Interviewer: What is the target?

Designer: Pseudoazurin from Devosia, possibly just one domain of it. Pseudoazurins are small copper proteins that carry electrons.

Interviewer: The binder is a 67-residue minibinder, and these are the sequences.

Target: MSTLAFGGAAVAQSVGTEHRVQMLNKDGEGRRMQFEPAFLKIAPGDTVIFVPTDKGHNSEIIADALPAGGEGWKGKINEEISVTLTAEGLYGYKCLPHFGMGMVGLIQVGEDISNMQAIQEAKLPPKAADRMEELLQQVG

Starting binder: DEVEYSNEDFDAEVFREQFEELYEEFAGNPEEFREFLYEYLYEIRRSGNEELYRFLRRVVRDFLREI

The two are predicted to dock like this:
């Protein structure tokens, strides 16, 4: 009788790629209060670093705008925060003080986009909804 | 004090500049902008970040007094 399975706890050796997202008062296209890049597609296990390039910003998940099994985040204002995302899906996030001004971003993790409709149907402030719709056009 | 870093990190001038630019998008209509800023404050308050809410309420109040 042979033991075939070793399901031993492996140390997660995710040496994923790091991606930096700037938190800006003005982006390269002249829009006020934006993440740059505002859309980002990453592999599961990659890390996103939100950089407080300009003051007055944070990054936090939009309620219910993440896939099943995904974990949200909530950075303090002016805090550099890193998030490692493993659950595949779309993650919608915001800068809380500038949410009403359209400061939102979208991260696609992997290829599973089954939670897209939930993000499309989220009740966002008008400028944030317009911006999110633009970012959703980049999914794929 | 729930906010040992938040108050010290807030910059009223940054938010004031933002409100000035947004006010231009309302064609300088103070009644519409007041309504927008009160909805804005309501959303901040619902987030549960009381220190940010108190800070922004003060900045909003000061801004609305000037227009």
């Amino acid at each position: 009788m042979s033991t075939l399975a070793f399901g031993g706890a492996a140390v997660a050796q995710s040496v994923g790629t790091e991606h930096r997202v700037q938190m800006l008062n003005k982006d390269g296209e002249g829009r006020r209060m934006q993440f740059e890049p505002a859309f980002l597609k990453i592999a599961p296990g990659d890390t996103v670093i939100f950089v407080p390039t300009d003051k007055g910003h944070n990054s936090e998940i939009i309620a219910d705008a993440l896939p099943a099994g995904g974990e949200g985040w909530k950075g303090k204002i002016n805090e550099e925060i890193s998030v490692t995302l493993t659950a595949e899906g779309l993650y919608g996030y915001k800068c809380l003080p500038h949410f009403g001004m359209g400061m939102v971003g979208l991260i696609q993790v992997g290829e599973d986009i089954s939670n897209m409709q939930a993000i499309q149907e989220a009740k966002l402030p008008p400028k944030a909804a317009d911006r999110m719709e633009e970012l959703l056009q980049q999914v794929g | 004090d729930e906010v040992e870093y938040s108050n010290e990190d807030f910059d009223a001038e940054v938010f004031r500049e933002q409100f000035e630019e947004l006010y231009e998008e309302f064609a300088g209509n103070p009644e519409e902008f007041r309504e927008f800023l009160y909805e804005y404050l309501y959303e901040i308050r619902r987030s549960g970040n009381e220190e940010l809410y108190r800070f922004l309420r003060r900045v909003v109040r000061d801004f609305l007094r000037e227009i």

Where is the site?

Designer: It is mostly loops, including target R32, M33, K55 to H57, I77, L96 to H98 and P125, plus a helical stretch from F99 to M101. All structures and binding outcomes here are predictions from modelled complexes, not measurements.

Interviewer: What does the binder mutant E21→D/S47→F do?

Designer: It ranks far better and becomes the current lead. The start has no reliable docked position, but now F47, on helix 2, rests against target F99, K123, L124 and P125. D21, on helix 1, makes a backbone hydrogen bond with target R32. A ring can bury much more greasy surface than serine, though the two edits can't be separated here.

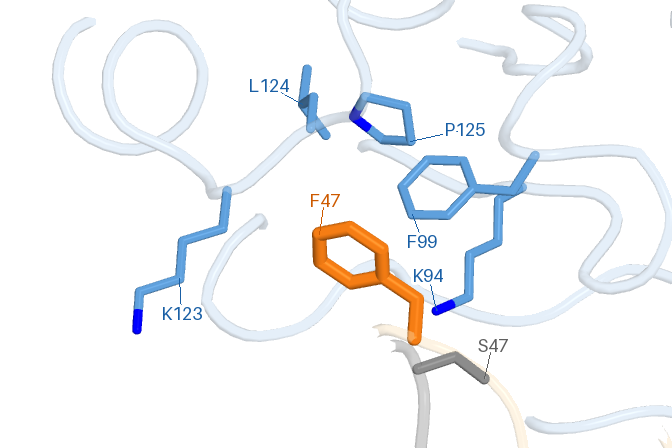
S47→F near target F99, K123, L124 and P125, with the old binder laid onto the new pose, the old side chain gray, the new orange and target residues blue. Dashes in these pictures mark polar contacts in a single prediction; the text goes by what most predictions agree on, which may be fewer bonds.

Interviewer: And V14→I, on helix 1?

Designer: It ranks about the same, so valine stays. Both side chains lie against target K55, and the extra carbon finds no new partner.

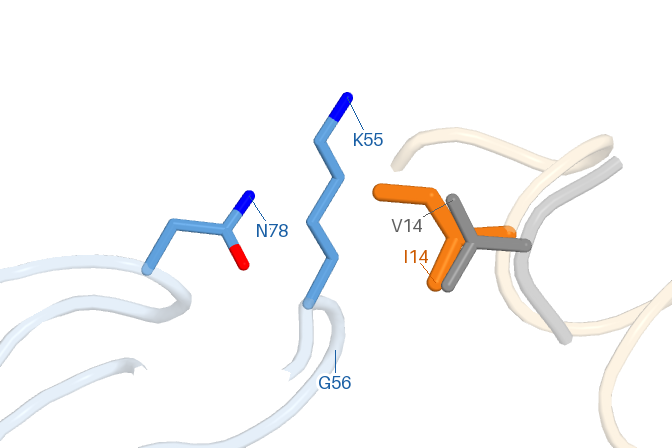
V14→I beside target K55, G56 and N78.

Interviewer: What about F36→W, on helix 2?

Designer: The modelled interaction gets far weaker. F36 sits against target M101 and K127, whereas the tryptophan mutant has no dependable pose. The larger double ring may not fit.

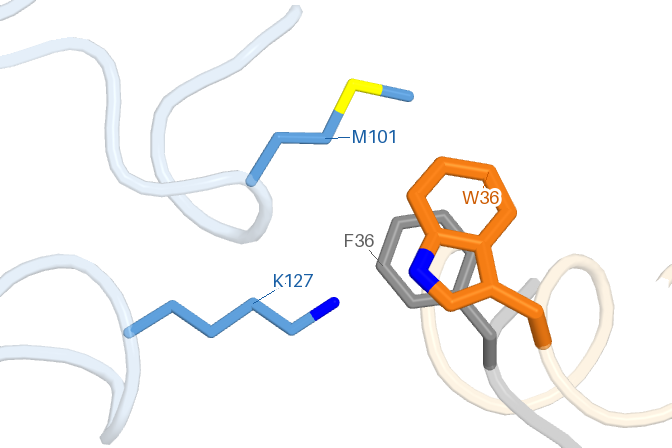
F36→W beside target M101 and K127.

Interviewer: How does F19→S/F47→L fare?

Designer: It is a far poorer predicted binder, with no convincing placement. It removes two rings at once: F19 on helix 1, which touches target M101, and F47, which meets the patch around target F99. Either loss could be responsible.

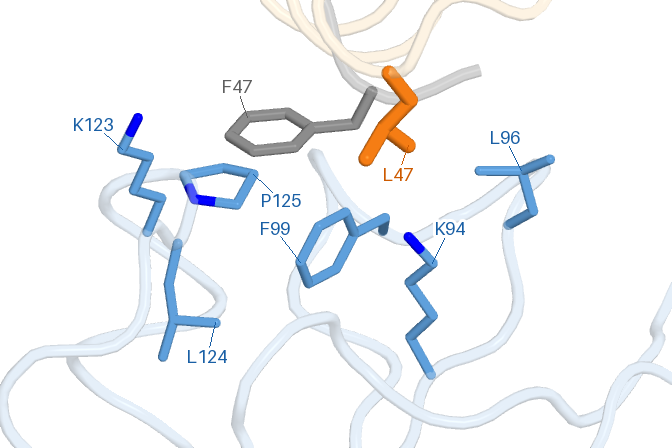
F47→L near target F99, K123 and P125, with the mutant laid onto the earlier pose.

Interviewer: What happens with E25→L/F36→L?

Designer: It underperforms badly in silico. E25, on helix 1, forms a salt bridge with target R32, and leucine keeps the touch but loses the charge pairing. L36 only grazes target M101 and K127. Both changes plausibly hurt.

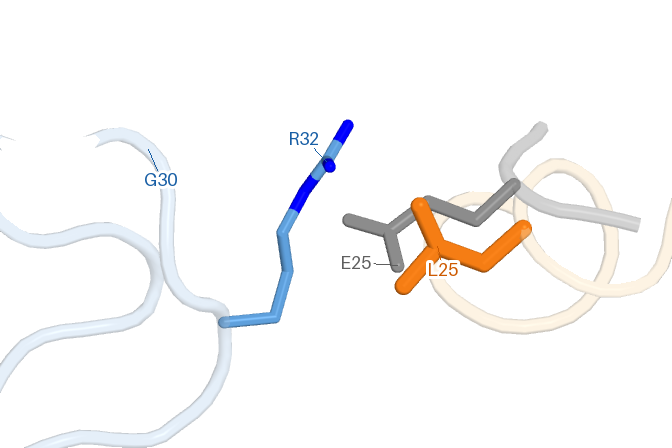
E25→L beside target G30 and R32.

Interviewer: And F47→L alone?

Designer: It ranks far worse and no longer docks reliably, so this edit is damaging even with F19 intact. Leucine is hydrophobic too, which suggests the surface around target F99 and P125 needs the ring's size or flat shape.

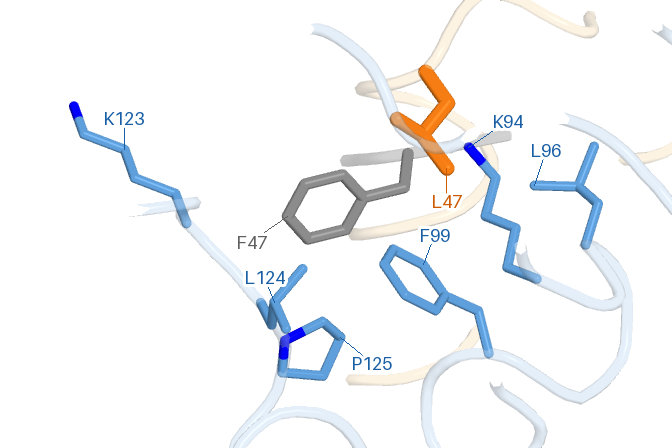
F47→L beside target F99, K123, L124 and P125.

Interviewer: What does D21→V/E43→R do?

Designer: The modelled interaction gets weaker. V21 touches target R32 without the backbone hydrogen bond. On helix 2, R43 still meets target G100 but trades P125 for P126. Binder Y40 also loses target P97, and binder F47 loses target K123. Neither edit can be singled out.

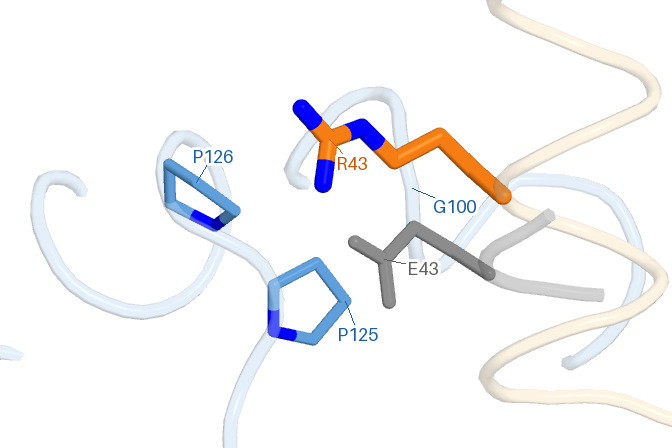
E43→R beside target G100, P125 and P126.

Interviewer: How about E25→N?

Designer: That is a far poorer predicted binder. Asparagine is shorter and neutral, and it hardly reaches target R32. Since the leucine mutant also lacks the salt bridge, charge pairing looks important here.

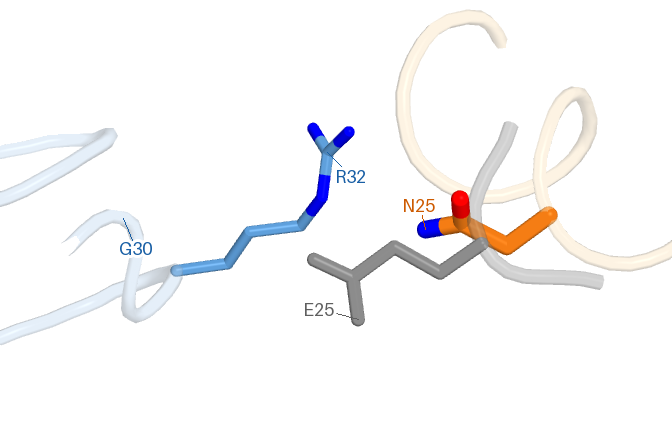
E25→N beside target G30 and R32.

Interviewer: And F47→V/L56→Q?

Designer: It ranks far worse, with no trustworthy pose. L56, on helix 3, only brushes target P97, while F47 has broad contact. Losing the ring is the likelier cause, though a polar residue at 56 might also unsettle the binder's fold.

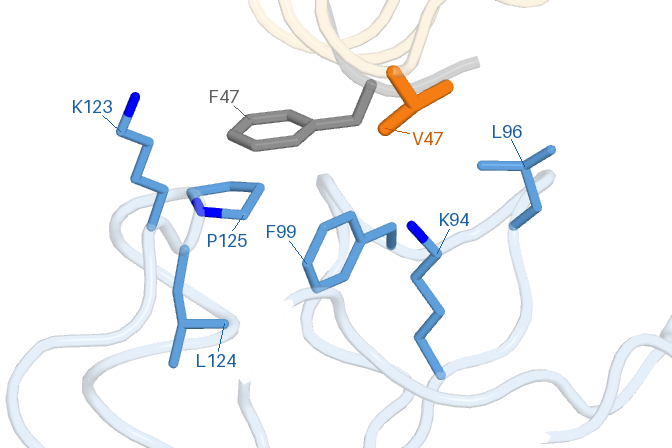
F47→V near target F99, K123 and P125, with the mutant laid onto the earlier pose.

Interviewer: What comes of F19→G/F47→V?

Designer: It underperforms heavily in silico, again without a settled pose. Glycine leaves no side chain to meet target M101 and tends to destabilize helices, while valine is probably too small for the patch at target F99. The effect of position 19 alone remains unknown.

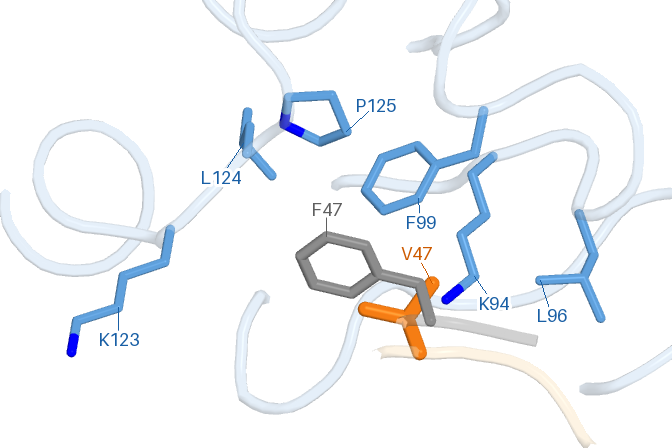
F47→V beside target F99, K123, L124 and P125.

Interviewer: What about E43→K?

Designer: It ranks worse. Lysine keeps target G100 but loses P125, and binder Y40 again comes off target P97. Together with the arginine mutant, this suggests a positive charge is unwelcome here, perhaps because target lysines lie nearby.

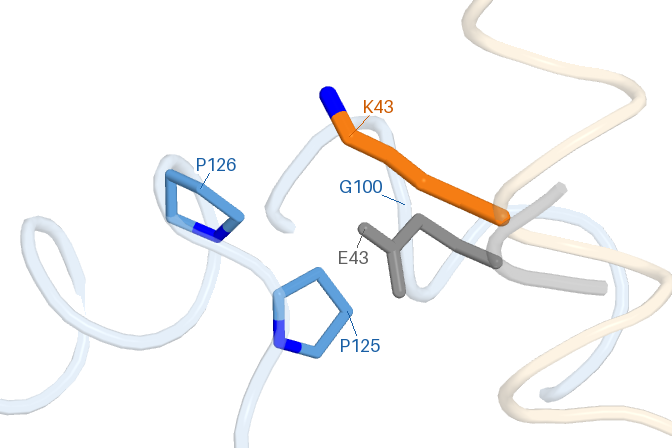
E43→K beside target G100, P125 and P126.

Interviewer: And N49→W, in the loop after helix 2?

Designer: The modelled interaction gets much weaker. N49 just skims target L96, and with tryptophan no reliable pose emerges. That faint contact doesn't explain the drop; crowding or a distorted loop might.

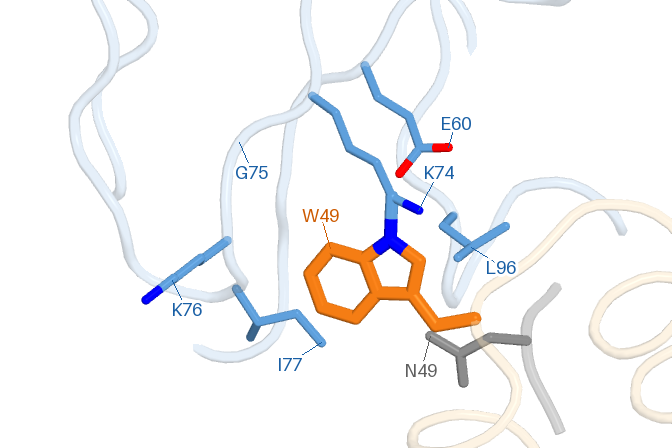
N49→W near target K74, I77 and L96.

Interviewer: How does L22→V/E25→Q do?

Designer: It is a much poorer predicted binder, and its docking is uncertain. L22, on helix 1, nestles against target R32, M33 and M101, and valine has less reach. Glutamine keeps glutamate's length but can't form the salt bridge. That fits the other edits at 25, though V22 may share the blame.

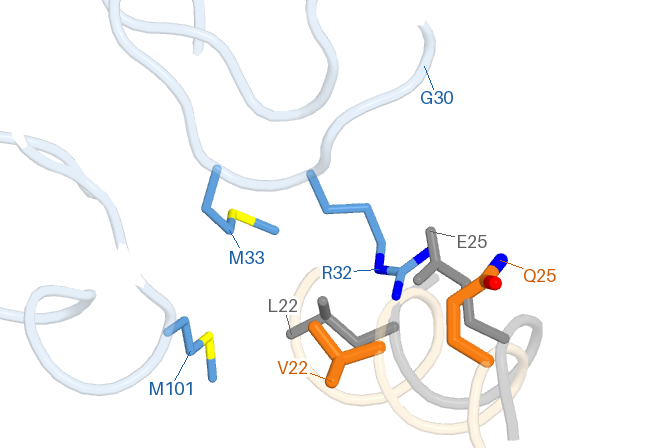
L22→V/E25→Q beside target R32, M33 and M101.

Interviewer: What does Q18→D do, on helix 1?

Designer: It ranks far worse and leaves no credible pose. Q18 hydrogen-bonds to target N25, H98 and the backbone of K55, while lying against M33. Aspartate is shorter, charged and lacks the amide's hydrogen bond donor, so it probably can't sustain that network.

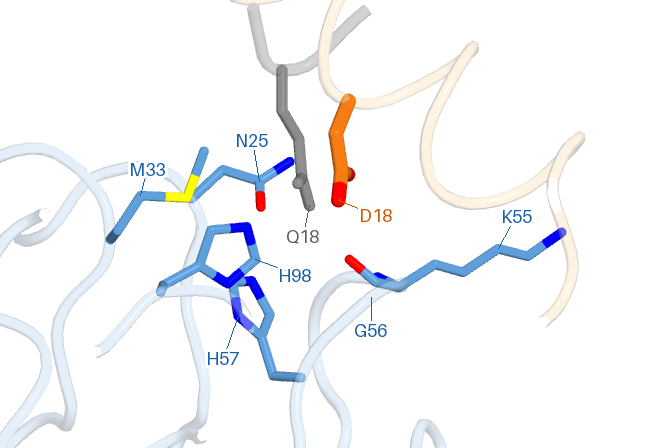
Q18→D among target N25, M33, K55 and H98.

Interviewer: And D11→L, on the same helix?

Designer: It outperforms the current lead in silico and takes its place. D11 has no consistent partner, whereas leucine lightly touches target I77 and N78. A nonpolar side chain may suit I77 better. Yet binder F10 loses target I77 and binder Y40 loses target P97, so contacts explain the gain only partly.

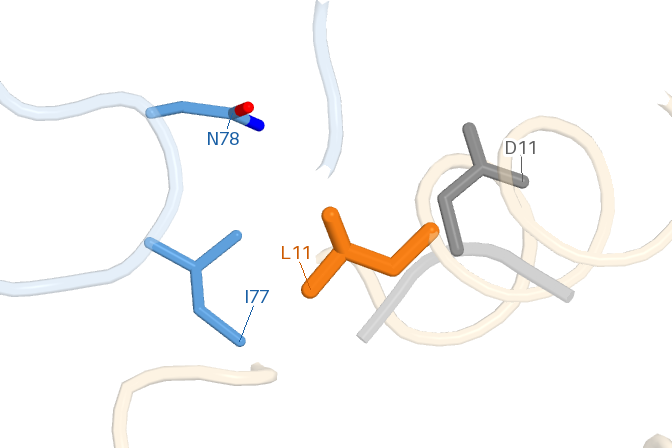
D11→L beside target I77 and N78.

Interviewer: What about E2→Q/E43→L?

Designer: The modelled interaction gets stronger, and both edits carry forward. On helix 1, E2 only grazes target K74 and I77, while Q2 rests on K74 and hydrogen-bonds to target N58. L43 keeps target G100 and loses P125, as lysine did, but without adding a positive charge. Either edit could supply the gain.

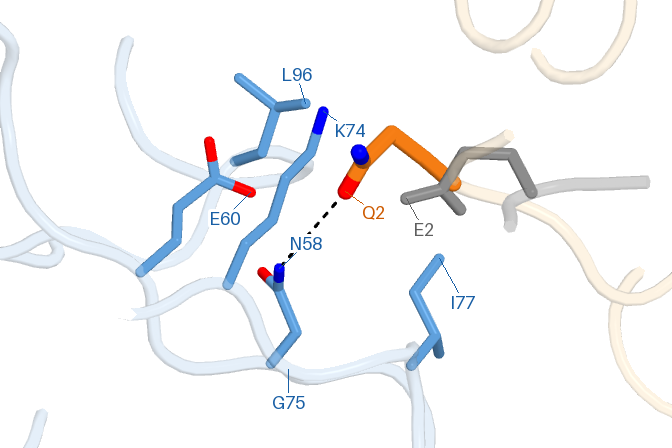
E2→Q near target N58, K74 and I77.

Interviewer: How does Y40→Q fare, on helix 2?

Designer: It is a better predicted binder and becomes the current lead. Tyrosine hydrogen-bonds to the backbone of target P97 and touches M101, whereas glutamine lies against target G100. Binder I44 gains target L96, and binder F47 gains a backbone hydrogen bond with target K94. Meanwhile, binder L22, L43 and F47 lose target M33, G100 and L124, respectively. The slimmer side chain may let the helix settle more favorably.

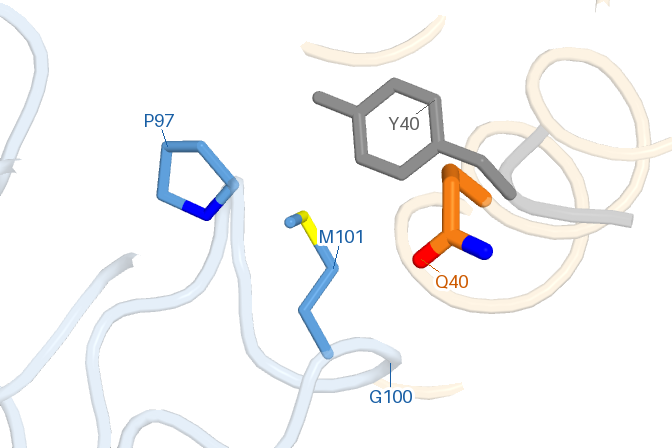
Y40→Q beside target P97, G100 and M101.

Interviewer: And I44→L/R46→K, both on helix 2?

Designer: It ranks about level, so neither is kept. L44 holds target L96 but loses P97, and position 46 has no lasting contact either way. Binder F47 loses its bond with target K94, while binder Q40 gains one to the backbone of target M101. Binder L22 and L43 regain target M33 and G100. The changes seem to cancel.

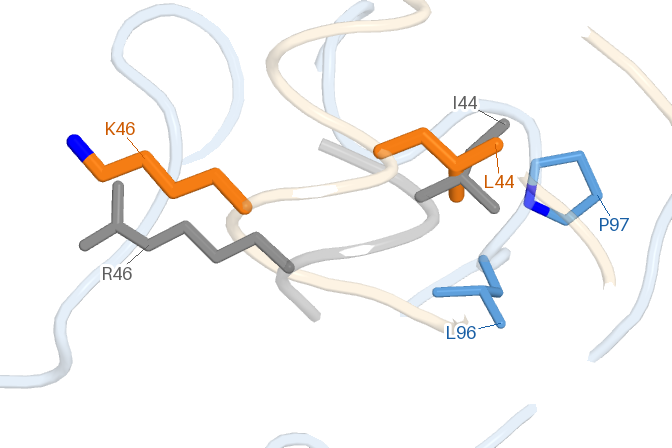
I44→L/R46→K with target L96 and P97.

Interviewer: What does L22→S/L43→S do?

Designer: It underperforms in silico. S22 hydrogen-bonds to target R32 but gives up M101, and S43 scarcely meets target G100 and P125, where leucine now leans on P125. Binder Q40 gains a bond to the backbone of target M101, and binder F47 regains target L124. These apparently don't repay the lost hydrophobic packing, though each serine's share is unknown.

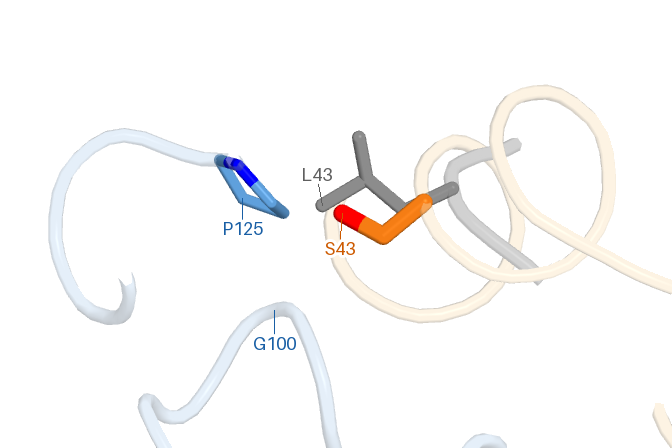
L43→S beside target G100 and P125.

Interviewer: Which design comes out best overall?

Designer: The one carrying E2→Q/D11→L/E21→D/Y40→Q/E43→L/S47→F. It ranks far better than the start and has a confidently predicted interface.

Final binder: DQVEYSNEDFLAEVFREQFEDLYEEFAGNPEEFREFLYEQLYLIRRFGNEELYRFLRRVVRDFLREI

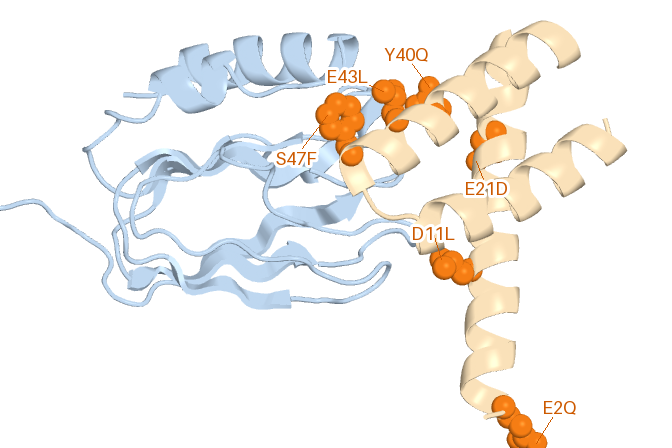
The whole final complex, with the target pale blue, the binder pale orange and side chains that differ from the start as orange spheres.

Interviewer: So what does this target want from a binder?

Designer: The predictions favor hydrophobic packing held in place by well-matched polar contacts. The clearest needs are phenylalanine at binder 47 against target F99, K123 and P125, glutamine at 18 for target N25, H98 and the K55 backbone, and glutamate at 25 for target R32.

Around these, binder L22 and F36 cover target M101, while binder F15, I44 and L52 gather around target P97. Binder F10 and V14 lie along target K55. The models also favor leucine at 11 beside target I77, glutamine over tyrosine at 40 and, less certainly, leucine at 43.

They disfavor smaller side chains at 47, aspartate at 18, a neutral residue at 25, a positive charge at 43, serines at 22 and 43 together, and tryptophan at 36 or 49. Fit appears to matter more than bulk alone.